Designing a minibinder against a nuclear transport factor 2 family protein

The target is a nuclear transport factor 2 family protein from Pseudomonadota.

Target sequence: MMSKWRWLLTTICAGCSGLLLAAEPDWQAQLRAQADRWDKAIVARQATEIEANMSEDFRQIDSAGGTRDGQAFLVAILDPKLQIDPYTVEDFDIRRYGDVALLSGRTQMTGHYDGAAFSSHYRYIDVYALQDGQWRVVSVQITPVRE

Starting binder sequence: EEDKEEEEEADEELFQAFLFHLRTFSDLLAEAKKKKKLGKKFSKKLESAFKKLDKVYKKLKKRWEKGLSPKVKAQFSFASDFYFMYISDYEKLQ

A model of the two together, with the target as the first chain:
């Protein structure tokens, strides 16, 4: 299956030329690219890349109010019954408060679980913290978007 | 040690039953979404599949409170996301 993500990587490089007139901070561009790589690693099921982005005390809060630690999250994402289609983020927003950054957006995710199709529309917030000179995601949370 | 191994096997069997009923319900739900109207026979079939799924979900939830094995706990947590998505879709059909 030809991935939209290869095309996006090429587009990102081309889009940088258009930003020569805009004052985007280096930390913001770096973190945006890091978050994009994490999303792609999740779709591609690259366990080492997924885990490397996560803090040791990572926690997910799901749409039902339950929690998963980093190990439970990895087990879930790497479940062989799960197939996530490539997805994009709408309404992306990034804000920084010292050593903490808040990344948010809206995703229409599709895929299959145990052969059954699913569709999920949610707004997320991913909280990143700067730890020893490296951004790591420490908390993720999703809220279903009511249709 | 023997009790722990026996409990882990029972937890895994219960989770496999959950996956079976989750798939059965999701297949019927997908079929329901394609219909202009469900009809009484199909509606009863869909409701029956929901009740069987709900029963196993509640058993696993109760086991969770009493100490579900770590492997099954993680798997059930993730599979529950789909359970809630399908329930939401089912409620929209009512």
């Amino acid at each position: 299956m030809m991935s939209k993500w290869r095309w996006l990587l090429t587009t990102i490089c081309a889009g940088c030329s258009g930003l020569l007139l805009a004052a985007e901070p280096d930390w913001q561009a770096q973190l945006r690219a890091q978050a994009d790589r994490w999303d792609k690693a999740i779709v591609a099921r690259q366990a080492t890349e997924i885990e490397a982005n996560m803090s040791e005390d990572f926690r997910q809060i799901d749409s039902a109010g339950g929690t998963r630690d980093g190990q439970a999250f990895l087990v879930a994402i790497l479940d062989p019954k799960l197939q996530i289609d490539p997805y994009t983020v709408e309404d992306f927003d990034i804000r920084r408060y010292g050593d903490v950054a808040l990344l948010s957006g809206r995703t229409q995710m599709t895929g299959h679980y145990d052969g059954a199709a699913f569709s999920s529309h949610y707004r997320y917030i991913d909280v990143y913290a700067l730890q020893d000179g490296q951004w790591r995601v420490v908390s993720v949370q999703i809220t279903p978007v009511r249709e | 040690e023997e009790d722990k191994e026996e409990e882990e096997e029972a937890d895994e069997e219960l989770f496999q039953a959950f996956l079976f009923h989750l798939r059965t319900f999701s297949d019927l739900l997908a079929e329901a979404k394609k219909k202009k109207k469900l009809g009484k026979k199909f509606s009863k079939k869909l409701e029956s599949a929901f009740k069987k799924l709900d029963k196993v979900y509640k058993k696993l939830k109760k086991r969770w409170e009493k100490g579900l094995s770590p492997k099954v706990k993680a798997q059930f947590s993730f599979a529950s996301d789909f359970y809630f998505m399908y329930i939401s879709d089912y409620e929209k059909l009512q």

All structures and binding outcomes here are computed predictions, with no experiment behind them.

What happens when the starting binder takes Asp27Leu and Ala74Asn? It comes out ahead in the prediction and becomes the current lead. In the binder's third helix, Ala74 rests against target Ala72 and Val75, whereas Asn74 uses its amide to hydrogen-bond with target Arg68 and the Ala72 backbone. Leu27, in the first helix, only grazes target Gly115. The new bonds may help, but neither mutation is tested alone.

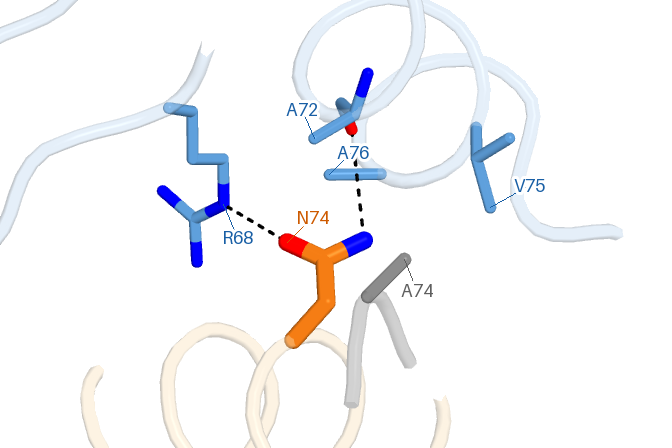
Ala74Asn near target Arg68, Ala72 and Val75, with the old side chain in gray, the new one in orange and target residues in blue. Only one of the repeated predictions is pictured each time, with dashes for its possible hydrogen bonds; only those that persist from model to model count as bonds in the text.

How does Met85Arg fare? The variant is far less likely to bind, by the model, and is dropped. Binder Met85, in the third helix, lies against Phe118 and Ser120 on a target strand. With arginine, no reliable complex emerges, perhaps because a charged tip suits the phenyl ring less well than methionine does.

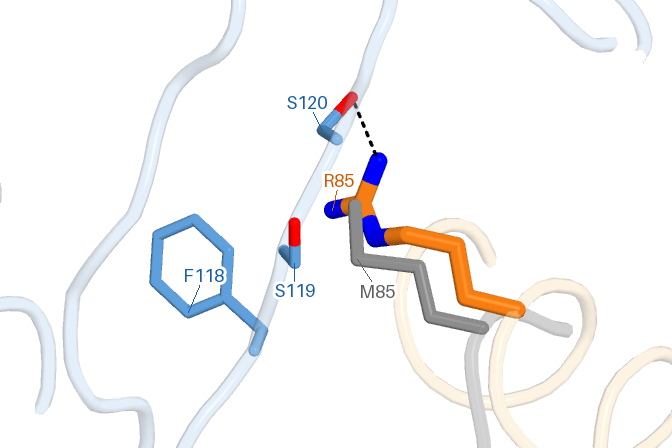
Met85Arg beside target Phe118, Ser119 and Ser120.

What about Leu19Ala, Asn74Asp, Phe78Trp and Met85Leu together? They come out behind in the prediction, so the current lead stays. Binder Ala19 loses leucine's contact with target Lys81, and Asp74 keeps none of asparagine's hydrogen bonds. Trp78 bonds to target Asp79 but leaves Arg68 and Tyr113, while Leu85 touches target Ser120 without Phe118. Any of these losses could contribute.

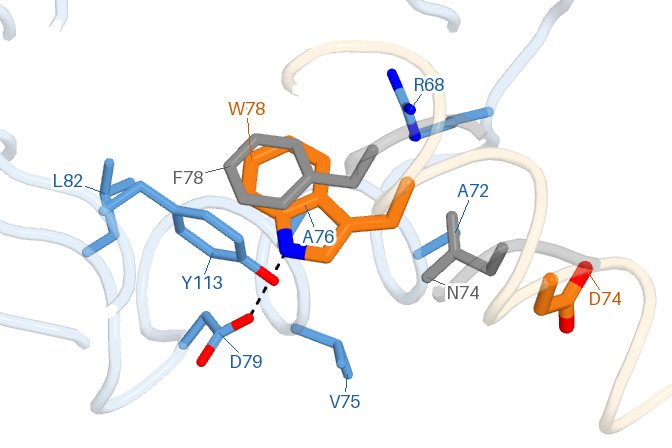
Phe78Trp and Asn74Asp among target Arg68, Ala72, Asp79, Leu82 and Tyr113.

Where do Arg23Tyr and Met85Ser take the design? It falls far behind in the prediction, and both are discarded. In the current lead, first-helix Arg23 makes a salt bridge with target Asp114 and a hydrogen bond to its backbone. Tyrosine lacks the charge, and serine at binder position 85 offers little to cover target Phe118. Either could matter, but the model cannot place the variant with confidence.

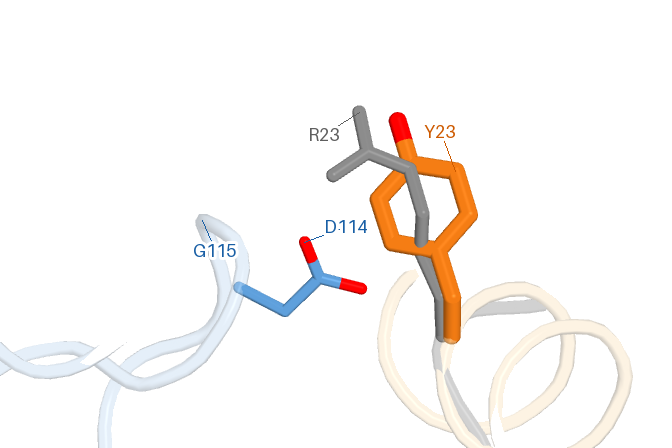
Arg23Tyr near target Asp114 and Gly115, with the variant overlaid on the earlier design's pose.

What do Ala79Leu and Met85Lys do? By the model, they make binding far less likely, and neither is kept. Binder Ala79 sits against target Tyr113, where leucine might be crowded, and Lys85 again brings a charge toward target Phe118. With no dependable structure, both explanations remain guesses.

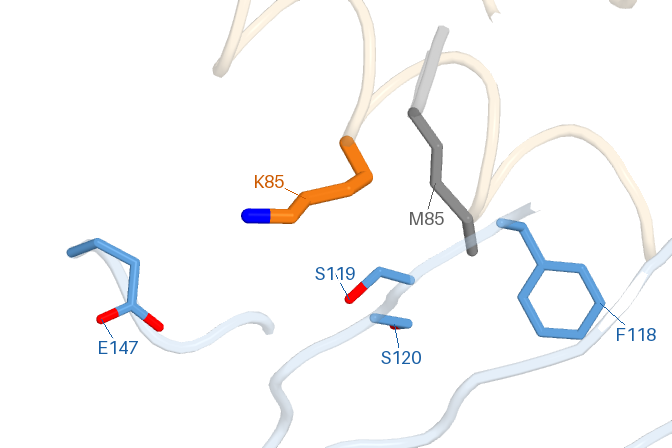
Met85Lys with target Phe118, Ser119, Ser120 and Glu147.

And Phe78Leu on its own? This design comes out far ahead in the prediction and becomes the current lead. Like phenylalanine, binder Leu78 nestles against target Ala76, Leu82 and Tyr113, but it touches Asp79 in place of Arg68. The smaller, branched side chain probably fits this mostly nonpolar patch better. Nearby, binder Gln75 gains a hydrogen bond to target Lys81. Binder Asn74 loses its hydrogen bonds, so a good prediction does not require them.

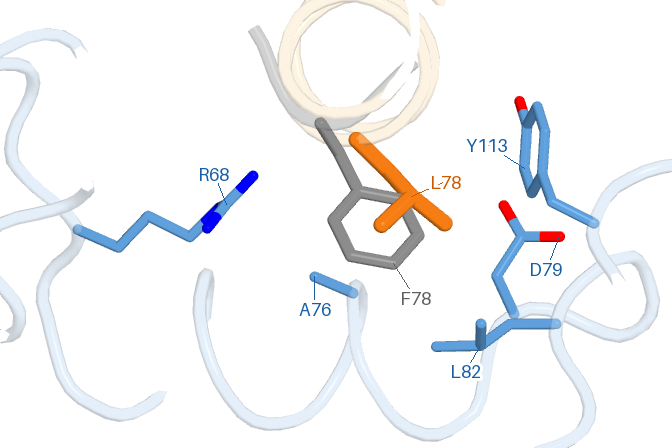
Phe78Leu among target Arg68, Ala76, Asp79, Leu82 and Tyr113.

What follows from Arg23Glu and Gln75Met? The binder is far less likely to bind, by the model, and the current lead stands. Glu23 replaces the salt-bridge partner of target Asp114 with a like charge, and Met75 cannot reproduce glutamine's hydrogen bond to target Lys81. Repulsion is a plausible cause, though there is no trustworthy complex to inspect.

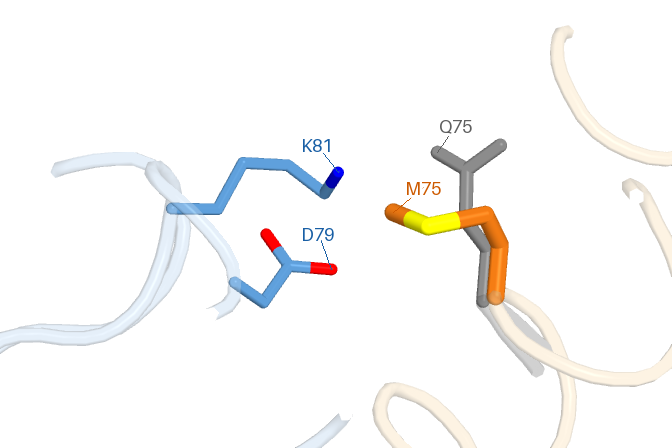
Gln75Met near target Asp79 and Lys81, with the variant overlaid on the earlier design's pose.

How does a round with Glu13Ala, Ser26Gly, Asn74Ser and Asp81Glu turn out? It comes out ahead in the prediction, and all four mutations pass into the current lead. Binder Glu81 keeps aspartate's salt bridge to target Arg68, and the longer side chain also rests against target Asp62, despite their like charges. Binder Ala13 has no lasting contact, while Gly26 and Ser74 only brush target Ala116 and Val75, respectively. Elsewhere, binder Arg23 settles against target Asp114 and Leu27 against target Ala116, while Gln75 loses its hydrogen bond. No single mutation can claim the gain.

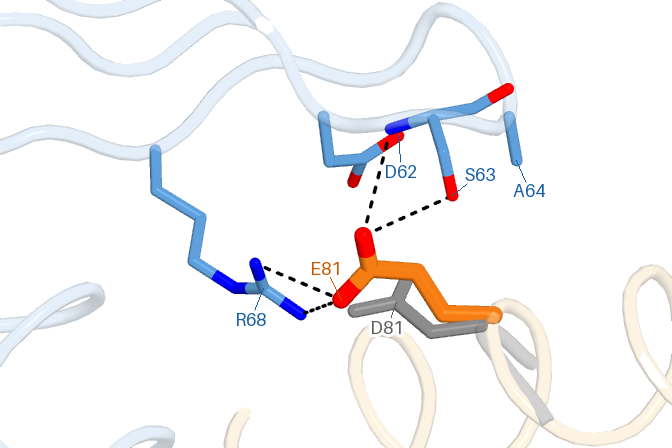
Asp81Glu beside target Asp62, Ser63, Ala64 and Arg68.

What is the effect of Leu19Val, Leu22Lys, Arg23Lys and Glu81Arg? The prediction puts this variant far behind, and it is set aside. Both binder leucines have only glancing contacts, around target Tyr113. Lys23 keeps a positive charge but has fewer ways to hydrogen-bond than arginine, and Arg81 would face target Arg68 with a like charge. The model finds no convincing arrangement, so the causes cannot be separated.

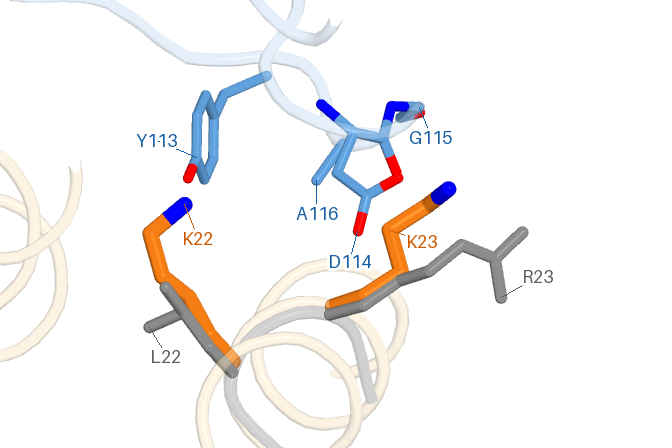
Arg23Lys and Leu22Lys near target Tyr113, Asp114, Gly115 and Ala116, with the variant overlaid on the earlier design's pose.

How do Ser77Asp and Tyr86Phe compare with the current lead? They leave the binder less likely to bind, by the model, and are not adopted. Binder Ser77 hydrogen-bonds to target Arg68 through both backbone and side chain, whereas Asp77 hardly reaches it, despite the opposite charge. Binder Phe86 presses against target Ala116 and Phe118, where tyrosine only skims Tyr113 and Ala116. The lost bonds may outweigh that packing, or the tyrosine itself may matter.

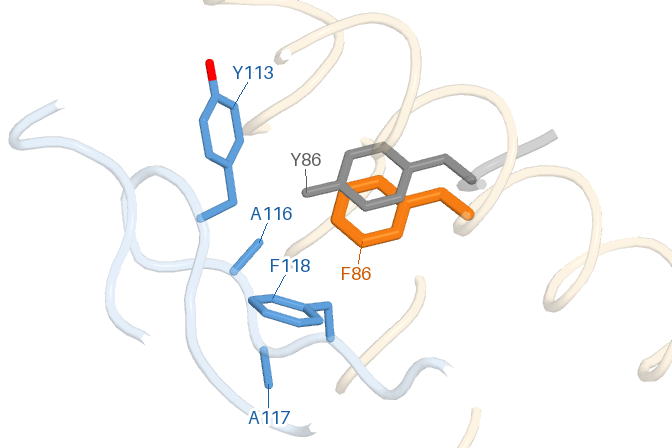
Tyr86Phe beside target Tyr113, Ala116, Ala117 and Phe118.

What does Ser48Lys change? The prediction is about level, and the mutation is not carried forward. Position 48 lies in the binder's second helix, and neither side chain has a steady contact with the target, which probably explains the indifference.

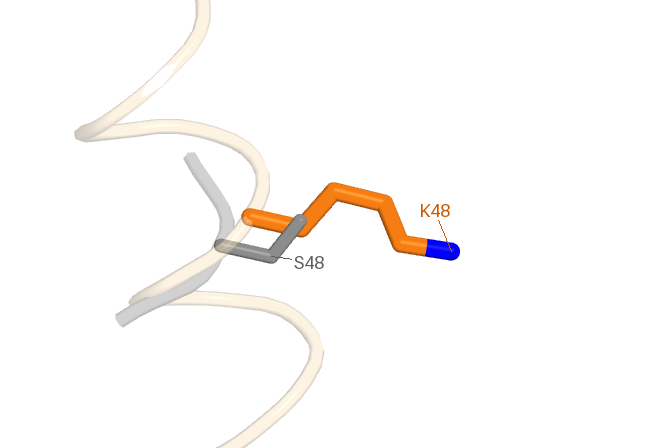
Ser48Lys, with no target residue close enough to draw.

What comes of Ser74Asn and Lys92Arg? The variant is about as likely to bind, by the model, so the current lead remains. Binder Asn74 leans on target Ala72 without regaining its earlier hydrogen bonds, and Ser77 loses its backbone bond to target Arg68. Binder Arg92, like lysine, finds no steady partner. These small shifts seem to add up to little.

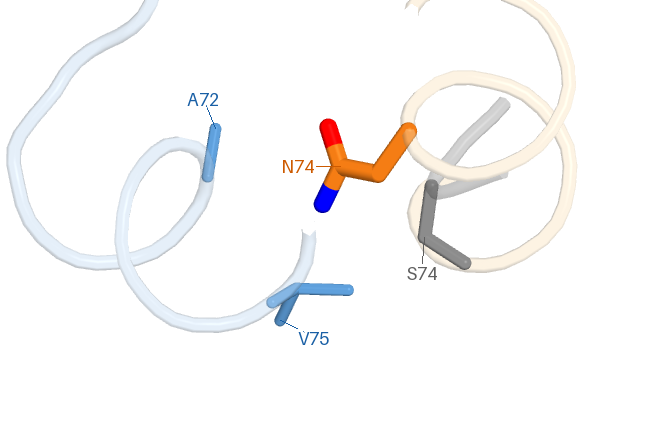
Ser74Asn near target Ala72 and Val75.

How does the design respond to Leu78Arg and Phe82Ile? It lands far behind in the prediction, and both mutations are dropped. Binder Leu78 and Phe82 share target Leu82 and Tyr113, and Phe82 also meets target Phe118. Arginine brings a charge into this cluster and isoleucine removes a broad ring. Either could disrupt it, though the variant yields no reliable structure.

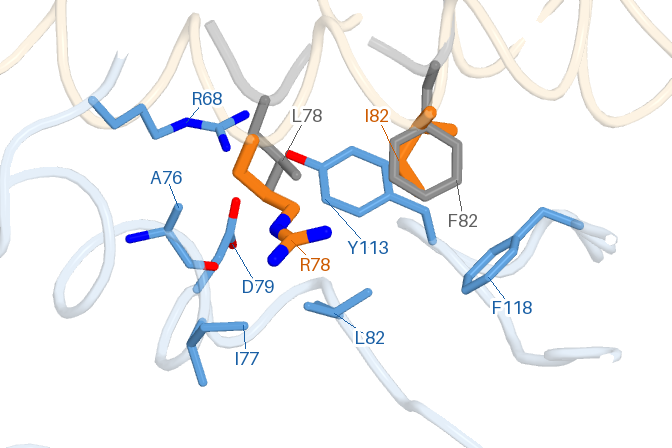
Leu78Arg and Phe82Ile among target Ala76, Asp79, Leu82, Tyr113 and Phe118.

What does Tyr86Ile do alone? Binding is less likely, by the model, and tyrosine stays. Binder Ile86 only brushes target Ala116, Ala117 and Phe118. Binder Asp89 gains a hydrogen bond to target Ser119, but Arg23 loses its packing and backbone bond with target Asp114, and Leu27 leaves target Ala116. Tyrosine may help set how the binder sits, despite its light contacts.

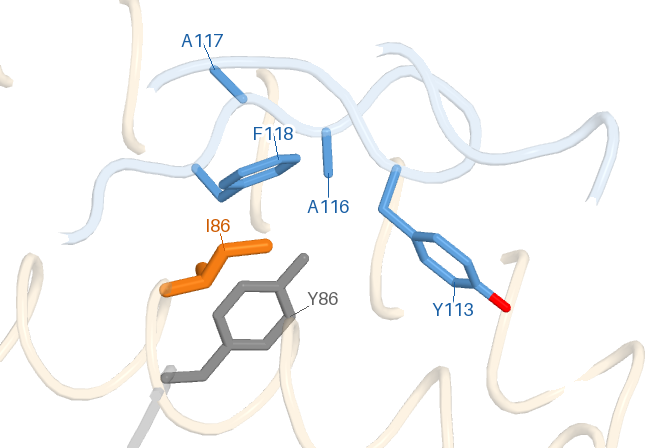
Tyr86Ile beside target Tyr113, Ala116, Ala117 and Phe118.

Where does Leu78Lys leave the binder? It comes out far behind in the prediction, and leucine is retained. Binder Lys78 holds on to target Ala76 but lets go of Asp79, Leu82 and Tyr113, and neighbouring Ser77 loses a hydrogen bond to target Arg68. As the earlier arginine variant also suggests, a positive charge seems ill suited here, even with target Asp79 nearby.

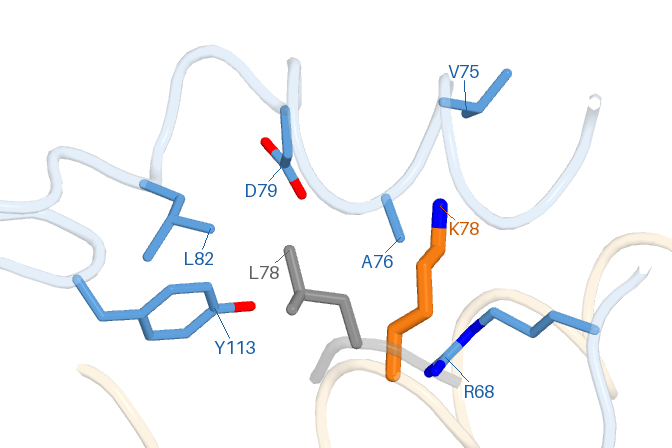
Leu78Lys among target Arg68, Ala76, Asp79, Leu82 and Tyr113.

And Lys92Tyr? The prediction stays about the same, and the current lead is unchanged. Binder Lys92, near the end of the third helix, has no steady contact, and tyrosine only grazes target Glu147. The position appears too peripheral to matter much.

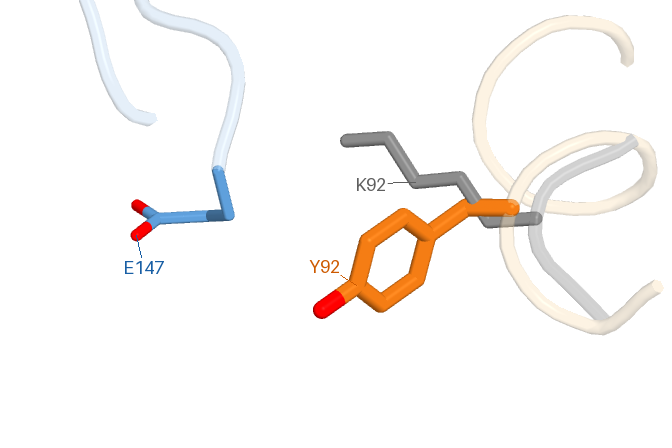
Lys92Tyr near target Glu147.

The best design overall carries Glu13Ala, Ser26Gly, Asp27Leu, Ala74Ser, Phe78Leu and Asp81Glu. It is far more likely to bind than the start, by the model, and its interface is predicted with confidence.

Final binder sequence: EEDKEEEEEADEALFQAFLFHLRTFGLLLAEAKKKKKLGKKFSKKLESAFKKLDKVYKKLKKRWEKGLSPKVKSQFSLASEFYFMYISDYEKLQ

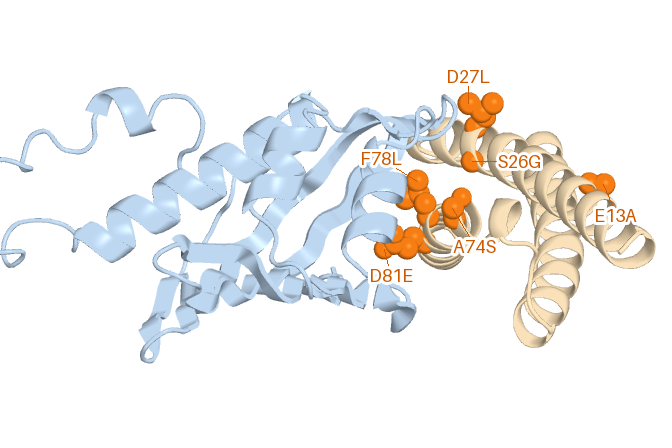
The whole final complex, with the target in pale blue, the binder in pale orange and side chains that differ from the start as orange spheres.

For this target, the predictions favor a nonpolar face on the binder's third helix. Leucine at 78, against target Ala76, Leu82 and Tyr113, is the clearest single gain. Beside it, Phe82 meets target Leu82, Tyr113 and Phe118, Met85 covers target Phe118, and Phe84 rests on target Ala64. Tyrosine is preferred at binder position 86, while 48 and 92 tolerate the changes tried.

Around that face, the predictions favor binder Ser77 and an acidic residue at 81 for target Arg68, binder Arg23 for target Asp114, and binder Leu27 against target Ala116, although this evidence comes from combined mutations and modelled contacts. They argue most clearly against a positive charge at binder position 78 or 85, and more tentatively against replacing Arg23 or Ser77 or reversing the charge at 81.